# Tuning a nanobody against an invasion associated locus B protein

The surface this nanobody covers is a stretch of β-strands and the loops around them, on an invasion associated locus B family protein from Rhizobiaceae. The strands offer a hydrophobic patch, while the loops are rich in aspartate and glutamate.

Target sequence: MTLRTLLLSFSVATLWGLVSTWPVLAEEKLAWHGWSGDGAAQLVYGVAESDHVLLSFACEQTGSPIRFVYPYEPEQPKNGGLYDVTLKAGKQTLSLKTTGTRLEMDDLFILEADMPAGANLVALLTAGKTLSLTVGKDLTEVPLQGAATAGSALFEICGR

Starting nanobody: QVQLQESGGGLVQAGGSLRLSCAVSGSILDIYSLGWYRQAPGKQREFVASINNGGTTYYRDSVKGRFTISRDNAKNTVYLQMNSLKPEDTAVYYCNAQQYKRTRGRFFVSYWGQGTQVTVSS

Predicted structure:
Amino acid sequence: MTLRTLLLSFSVATLWGLVSTWPVLAEEKLAWHGWSGDGAAQLVYGVAESDHVLLSFACEQTGSPIRFVYPYEPEQPKNGGLYDVTLKAGKQTLSLKTTGTRLEMDDLFILEADMPAGANLVALLTAGKTLSLTVGKDLTEVPLQGAATAGSALFEICGR
Amino acid sequence: QVQLQESGGGLVQAGGSLRLSCAVSGSILDIYSLGWYRQAPGKQREFVASINNGGTTYYRDSVKGRFTISRDNAKNTVYLQMNSLKPEDTAVYYCNAQQYKRTRGRFFVSYWGQGTQVTVSS
Repeated sequence: MTLRTLLLSFSVATLWGLVSTWPVLAEEKLAWHGWSGDGAAQLVYGVAESDHVLLSFACEQTGSPIRFVYPYEPEQPKNGGLYDVTLKAGKQTLSLKTTGTRLEMDDLFILEADMPAGANLVALLTAGKTLSLTVGKDLTEVPLQGAATAGSALFEICGR
Repeated sequence: QVQLQESGGGLVQAGGSLRLSCAVSGSILDIYSLGWYRQAPGKQREFVASINNGGTTYYRDSVKGRFTISRDNAKNTVYLQMNSLKPEDTAVYYCNAQQYKRTRGRFFVSYWGQGTQVTVSS
């Protein structure tokens, strides 16, 4: 009569409690943000509460022009140079003649213009899912999610 | 910081003229717009005129043809020449500057002077 001892060799379940090794990083989220104060309004695409701004619209008060600003570095930037920017969303198109400017405090090249009278920024920013910005052969796309809501103060104050 | 100091206000008869001045000082780099606003008693502040860094001018319709905004870059001064003044032009006139300055998710910073009184009598 042979006794067979079943040796259950240990399995210490090395359940490594996965201590999360992912640091909690501040997520840089690009989104539309709106502000108003002192009769002025701004609509910005960028990271909240930071210097990371990719696109901006602003006016000082009702009856003021809407100021368009687009941080964009061409291959050979020329201070005072002329740059055509085409904004497109869905079937809406807006063409702007901008001036290139080197900002000295931020060391940032921008394309800047006052938007023409009768430009329909609301129609542009609500026309689809994506805003495209074209400078020469360069195409940049920005999602329009949240633009209309974030822009409400701009549209009310700046008359658009 | 940008400091704005208005001068040139006063009392004038209807049909008369005044020239407002605004001296701009401090951290004046990247100012893209200089302008004039006004506020009459019991009314909201309203836009009058502005001049951008490219020299383009904008006017409230009710002052177009009577008022002229200009700047002297050597003196860092903006002017508002007001001609054919009317009693409805009576207000405190404020100088305004707009500066490109990225801060806290904003791209623009606005500055205001303390204002100068303009009174147009009948």

Residues are numbered sequentially along each chain, with no antibody numbering scheme. Every structure and outcome here is a computer prediction, not a measurement. Each variant is compared with the parent sequence, meaning the best design so far, and its mutations are kept only if it improves on that parent.

## 1. Gly105Ile

Gly105Ile, tested against the target, gives a large predicted loss in affinity. In the parent, this CDR3 glycine makes a backbone-to-backbone hydrogen bond with target Ser50. With isoleucine, no reliable binding pose emerges. A β-branched side chain may be too bulky or too restrictive for this part of the loop.

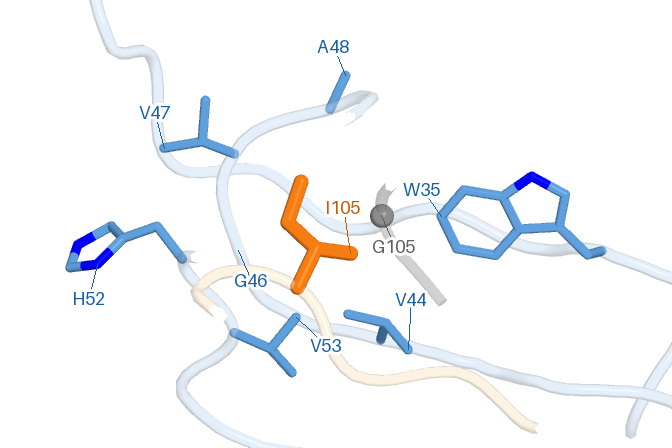
Gly105Ile laid onto the parent's pose near target Trp35, Val44, Val47 and Val53, with the old side chain gray, the new one orange and target residues blue. The close-ups each come from a single predicted structure, whose polar contacts are dashed; some don't hold up in repeat predictions, and the text doesn't count them.

## 2. Asn52Glu

With the parent sequence as the baseline, Asn52Glu sharply lowers predicted affinity. Asn52, in CDR2, only grazes target Asp114, and the variant has no convincing placement on the target. Repulsion between the new glutamate and that aspartate is a plausible cause.

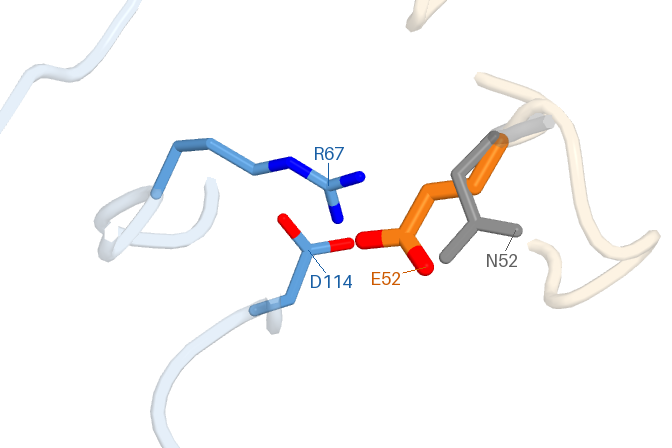
Asn52Glu laid onto the parent's pose, with target Arg67 and Asp114.

## 3. Asn96Leu

With Asn96Leu, the modelled complex seems much more loosely bound. Asn96, at the base of CDR3, has no lasting contact with the target, yet replacing it leaves the binding pose uncertain. The contacts don't explain this, though the small polar side chain may help support the loop.

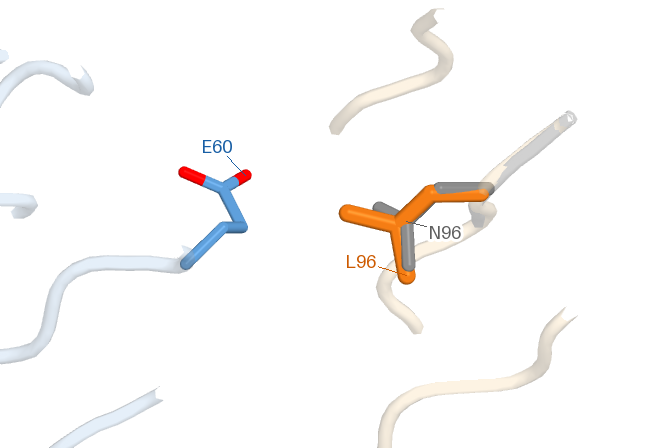
Asn96Leu laid onto the parent's pose, with target Glu60.

## 4. Leu29Tyr

If Leu29Tyr is engineered into this binder, the target is predicted to find it a far looser partner. Leu29, in CDR1, rests against target Glu104 and Met105. The tyrosine variant yields no trustworthy pose, perhaps because the larger, rigid ring cannot fit where leucine does.

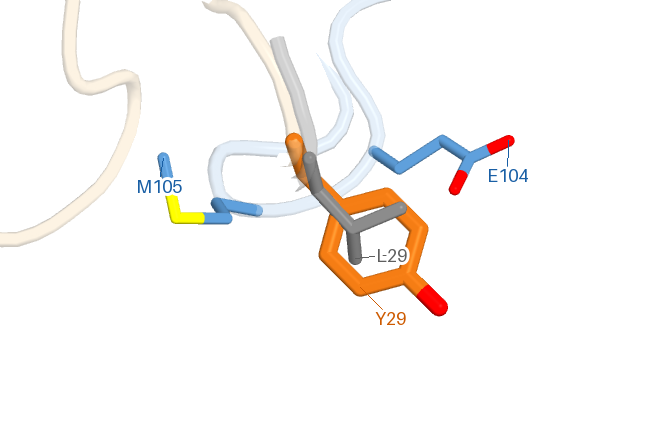
Leu29Tyr laid onto the parent's pose, with target Glu104 and Met105.

## 5. Arg104Gly

Arg104Gly in the binder is expected to leave affinity about intact. The CDR3 arginine forms a salt bridge with target Glu49, whereas glycine only brushes Glu49 and Ser50. The ion pair apparently adds little, as often happens when water competes for both charges. The parent stays unchanged.

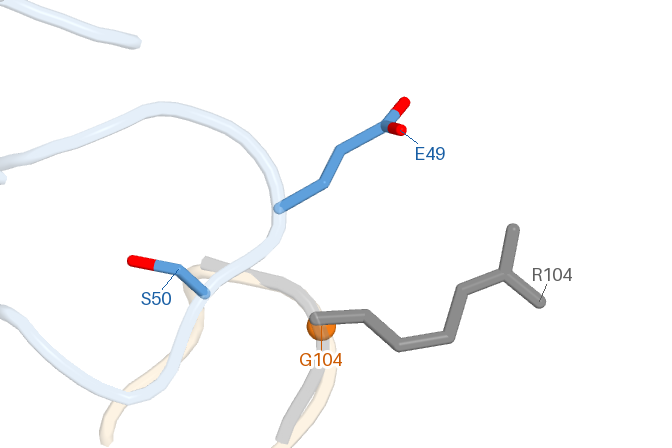
Arg104Gly, with target Glu49 and Ser50.

## 6. Ile28Thr and Asn53Ser

Of the parent and the Ile28Thr/Asn53Ser variant, the better predicted binder is the variant. Neither position 28 in CDR1 nor position 53 in CDR2 holds a consistent target contact, before or after. Elsewhere, binder Ser110 gains a hydrogen bond to target Glu60, and binder Phe107 stops touching target Ser56.

The benefit may be indirect, and it can't be assigned to either mutation alone. Both join the parent sequence.

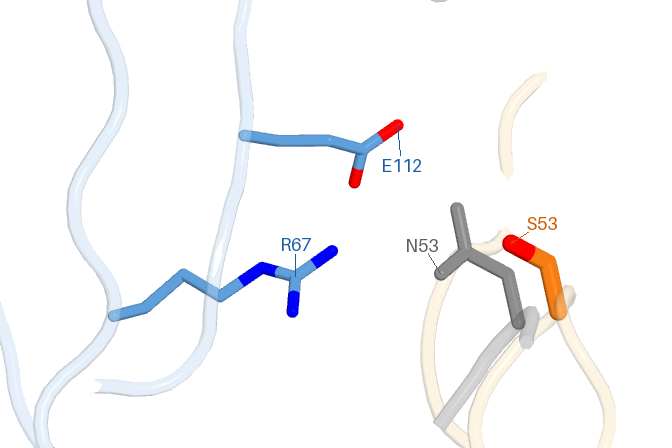
Asn53Ser, with target Arg67 and Glu112.

## 7. Arg102Tyr

Arg102Tyr brings a predicted loss in affinity. This CDR3 arginine lies against target Asp51 and Asp106 and forms a salt bridge with the latter. Tyrosine keeps only the Asp51 contact, and binder Phe107 loses touch with target Leu108. Unlike position 104, this spot between two aspartates seems to benefit from a positive charge.

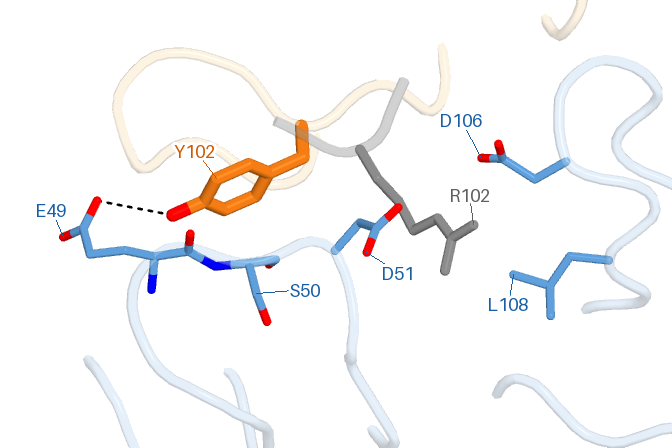
Arg102Tyr, with target Asp51, Asp106 and Leu108.

## 8. Tyr58Val and Arg106Asn

Relative to the parent, Tyr58Val with Arg106Asn lowers predicted affinity. In CDR2, valine keeps the tyrosine's contact with target Asp114 and adds Pro65. In CDR3, position 106 trades packing against target Trp35 for a hydrogen bond to Gln42. Binder Phe107 also loses contact with target Pro71.

The new contacts may not make up for shrinking two large side chains, but either mutation could be responsible.

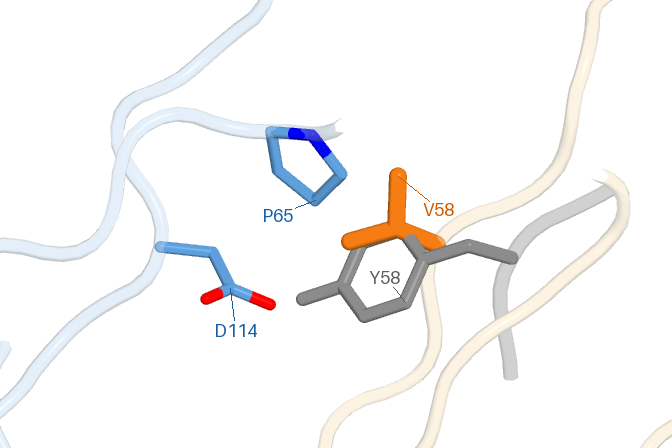
Tyr58Val, with target Pro65 and Asp114.

## 9. Gln98Pro

With Gln98Pro, the modelled complex seems much more tightly bound. Glutamine and proline both sit against target Glu60, so the contacts offer no explanation. Proline restricts the backbone, and it may hold CDR3 in a shape suited to the target, reducing the cost of ordering the loop. Pro98 is carried forward.

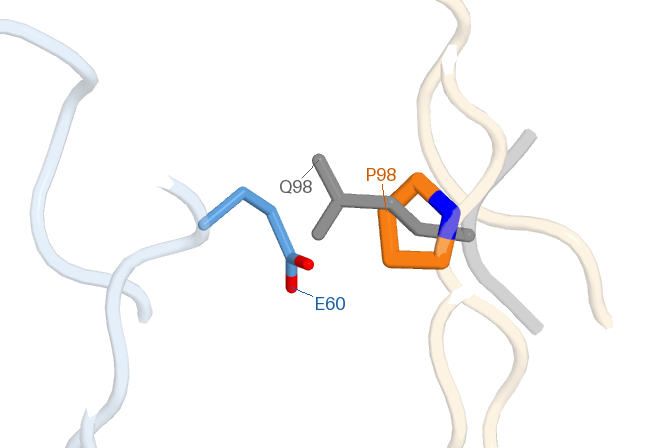
Gln98Pro, with target Glu60.

## 10. Tyr100Leu

Given Tyr100Leu, the target is predicted to find this binder an essentially unchanged partner. The CDR3 tyrosine hydrogen-bonds to target Arg67 and Glu112 and packs against Val69, Leu103, Ile110 and Glu112. Leucine keeps only Val69, and the pose shifts.

Binder Tyr32 now reaches target Thr101 and Glu112, while binder Asp30 leaves target Glu104 and approaches the like-charged Asp106. Binder Arg102 and Gly105 lose their hydrogen bonds to the backbone of target Asp51 and Ser50, respectively. The new arrangement may compensate for these losses, but the parent keeps Tyr100.

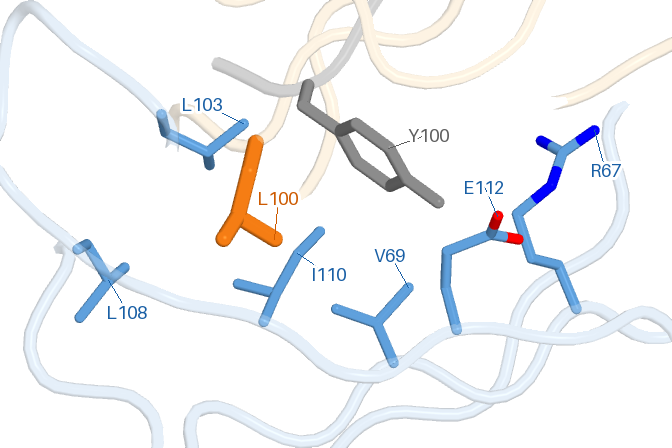
Tyr100Leu, with target Arg67, Val69, Leu103, Ile110 and Glu112.

## 11. Ser110Glu

Ser110Glu in the binder is expected to lower affinity sharply. The CDR3 serine hydrogen-bonds to target Glu60. Glutamate still touches Glu60, but replaces that bond with a meeting of negative charges, and binder Arg106 loses contact with target Gln42. Repulsion is the likely problem.

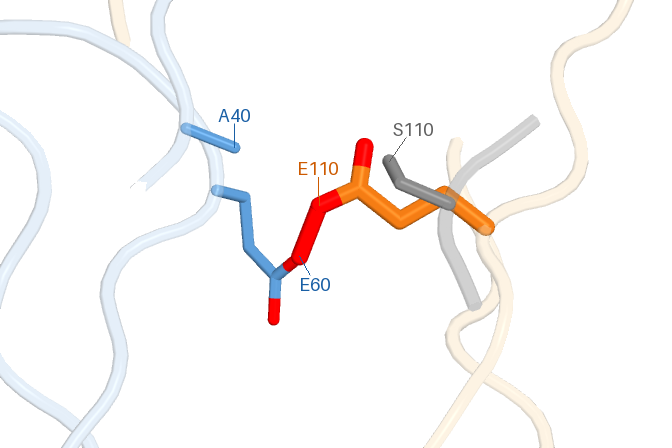
Ser110Glu, with target Ala40 and Glu60.

## 12. Asn96Leu and Phe108Tyr

Between the parent and the Asn96Leu/Phe108Tyr variant, the better predicted binder is the parent, by a wide margin. Leu96 presses against target Glu60, which asparagine only skims. Farther along CDR3, Tyr108 keeps the phenylalanine's backbone hydrogen bond to target Gln42 and its packing against Gln42 and Ala58. It adds a hydrogen bond to Glu60 but loses Arg67 and Val69. Binder Tyr32 picks up target Thr101.

Leucine may be shielding the Glu60 carboxylate from water without offering it a partner. Asn96Leu also fares badly alone in variant 3, so this result says little about Tyr108 itself.

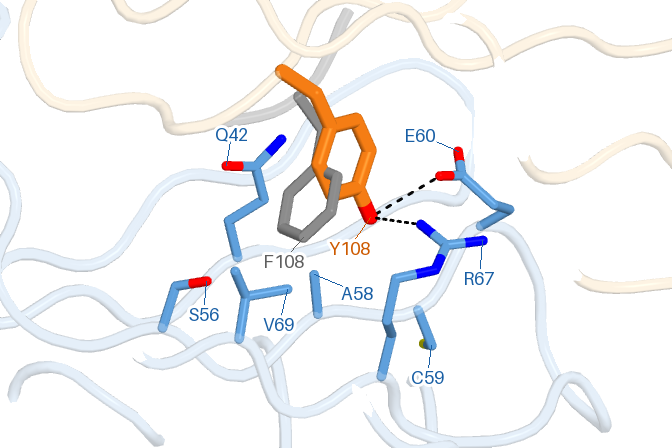
Phe108Tyr, with target Gln42, Ala58, Glu60, Arg67 and Val69.

## 13. Gly105Phe

Gly105Phe gives a probable, though uncertain, loss in predicted affinity. The glycine's backbone bond with target Ser50 gives way to one with Gln42, and the new ring lies against Glu49.

Binder Tyr32, Arg104 and Phe108 gain packing against target Glu60, Glu49 and Ala40, respectively. Binder Asp30 loses target Glu104, Arg106 loses Gln42, and Ser110 loses its hydrogen bond to Glu60. Taken with the isoleucine variant, this suggests that bulk at position 105 disturbs the loop's fit.

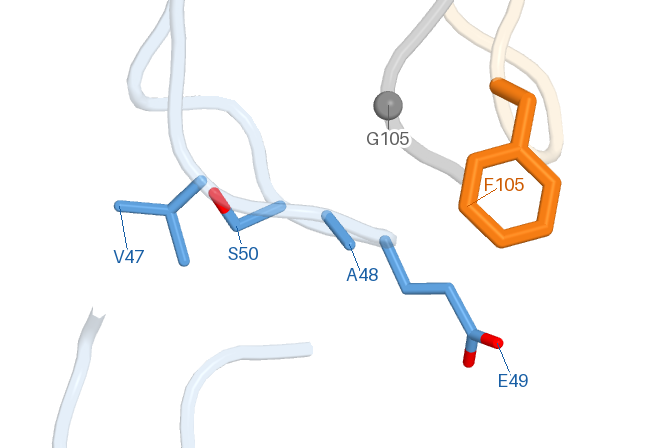
Gly105Phe, with target Val47, Ala48, Glu49 and Ser50.

## 14. Phe107Met

Against the parent baseline, Phe107Met raises predicted affinity. The CDR3 phenylalanine packs against target Val53, Ser56, Val69, Pro71, Leu103 and Leu108. Methionine touches only Val53, Ser56 and Val69, and keeps the backbone hydrogen bond to Gln42. Binder Asn96 gains a hydrogen bond to target Glu60.

A flexible hydrophobic side chain may settle into this patch with less strain than a ring, even while touching less of it. Met107 joins the parent sequence.

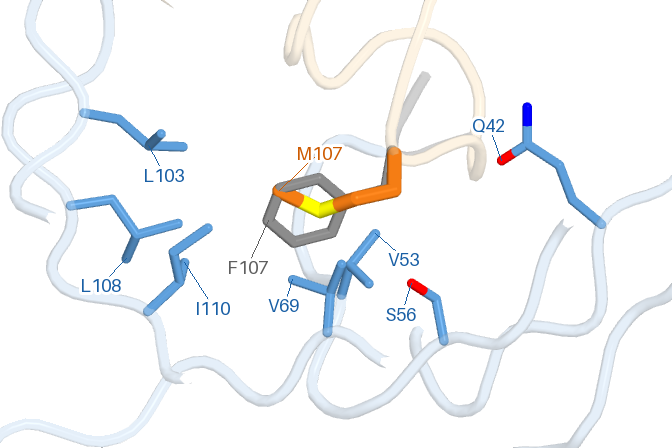
Phe107Met, with target Val53, Ser56, Val69, Leu103 and Leu108.

## 15. Asp30Ser and Ser110Tyr

With Asp30Ser and Ser110Tyr, the modelled complex seems far more loosely bound. In the parent, CDR1's Asp30 rests against target Leu103 and Glu104 and hydrogen-bonds to the backbone of Glu104 and Met105, while Ser110 bonds to target Glu60. The variant has no dependable pose. Serine may be too short to replace the aspartate, or tyrosine too large beside Glu60; the two effects can't be separated.

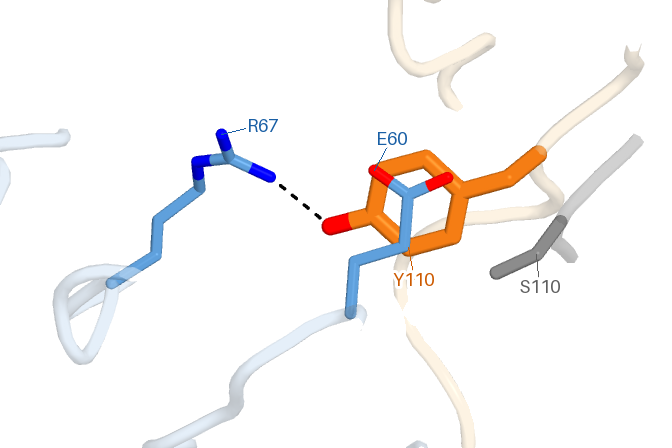
Ser110Tyr, with target Glu60 and Arg67.

## 16. Ser53Asp

If Ser53Asp is built into this binder, the target is expected to find it much the same partner. The CDR2 serine hardly reaches target Arg67. Aspartate forms a salt bridge with it, but also comes close to negatively charged Glu112. Attraction and repulsion may cancel, and Ser53 stays.

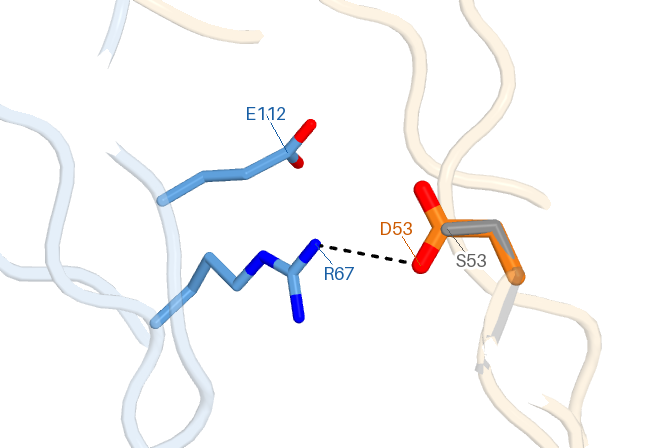
Ser53Asp, with target Arg67 and Glu112.

## 17. Arg104Trp

Arg104Trp is expected to leave the binder's affinity roughly where it is. Tryptophan packs against target Glu49 in place of the arginine's salt bridge. Since both glycine and tryptophan are tolerated, the side chain here seems to matter little. The parent retains arginine.

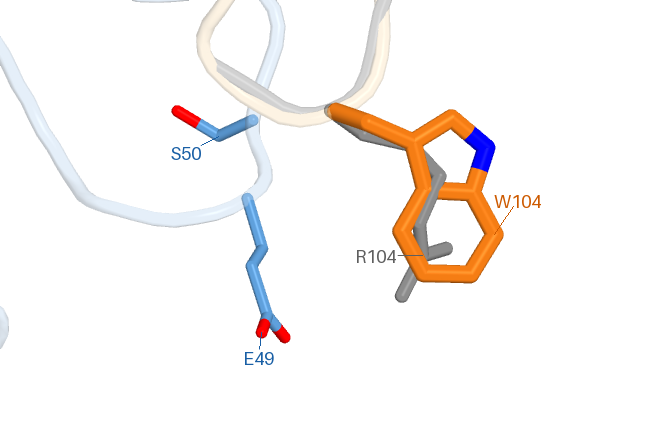
Arg104Trp, with target Glu49 and Ser50.

## 18. Ser50Phe

Of the parent and the Ser50Phe variant, the better predicted binder is the parent. Binder Ser50, in CDR2, makes only glancing contact with target Pro65, whereas phenylalanine packs against Ser64, Pro65 and Asp114. Binder Asp30 gains contact with target Met105, but framework Arg45 loses a hydrogen bond to target Gln61. The ring may act as a wedge, adding local contact at the expense of the wider fit.

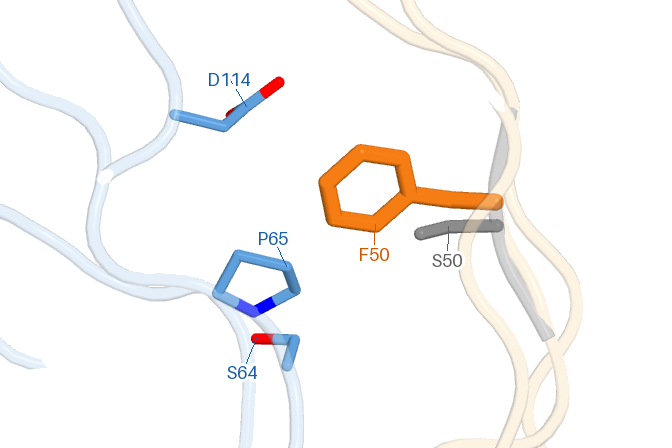
Ser50Phe, with target Ser64, Pro65 and Asp114.

## The resulting design

The best design carries Ile28Thr, Asn53Ser, Gln98Pro and Phe107Met. It is predicted to bind far better than the starting nanobody, with a confidently modelled interface.

Final nanobody: QVQLQESGGGLVQAGGSLRLSCAVSGSTLDIYSLGWYRQAPGKQREFVASINSGGTTYYRDSVKGRFTISRDNAKNTVYLQMNSLKPEDTAVYYCNAPQYKRTRGRMFVSYWGQGTQVTVSS

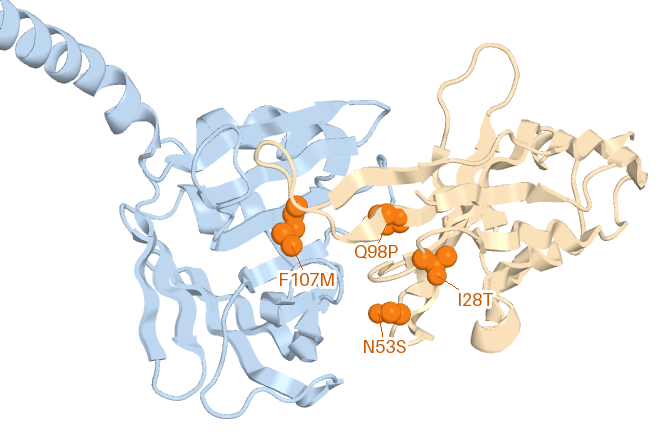
The whole final complex, with the target pale blue, the binder pale orange and the side chains that differ from the start as orange spheres.

## What this target wants from a binder

CDR3 carries most of the modelled interface. The predictions favor proline at binder position 98, probably for loop shape, and glycine at 105, whose backbone pairs with target Ser50. They prefer methionine to phenylalanine at 107, against target Val53, Ser56 and Val69. The backbone at binder positions 107 and 108 bonds to target Gln42. Binder Tyr100 has extensive contacts too, although leucine does about as well in a shifted pose.

On the acidic rim, the predictions favor arginine at binder position 102, by target Asp51 and Asp106, and the small polar Asn96 and Ser110, which hydrogen-bond to target Glu60. Outside CDR3, binder Leu29 and Asp30 hold the target's loop around Glu104, Asn52 and Tyr58 bond to target Asp114, and framework Tyr37, Arg45 and Phe47 cover the target's Gln61–Ser64 loop. Binder position 104 tolerates very different side chains, and 53 accepts serine or aspartate.

The predictions disfavor glutamate at binder positions 52 and 110, where it faces target carboxylates. They also disfavor leucine at 96 and extra bulk at 29, 50 and 105. Overall, they appear to reward a well-shaped CDR3 and compatible charges more than added contact.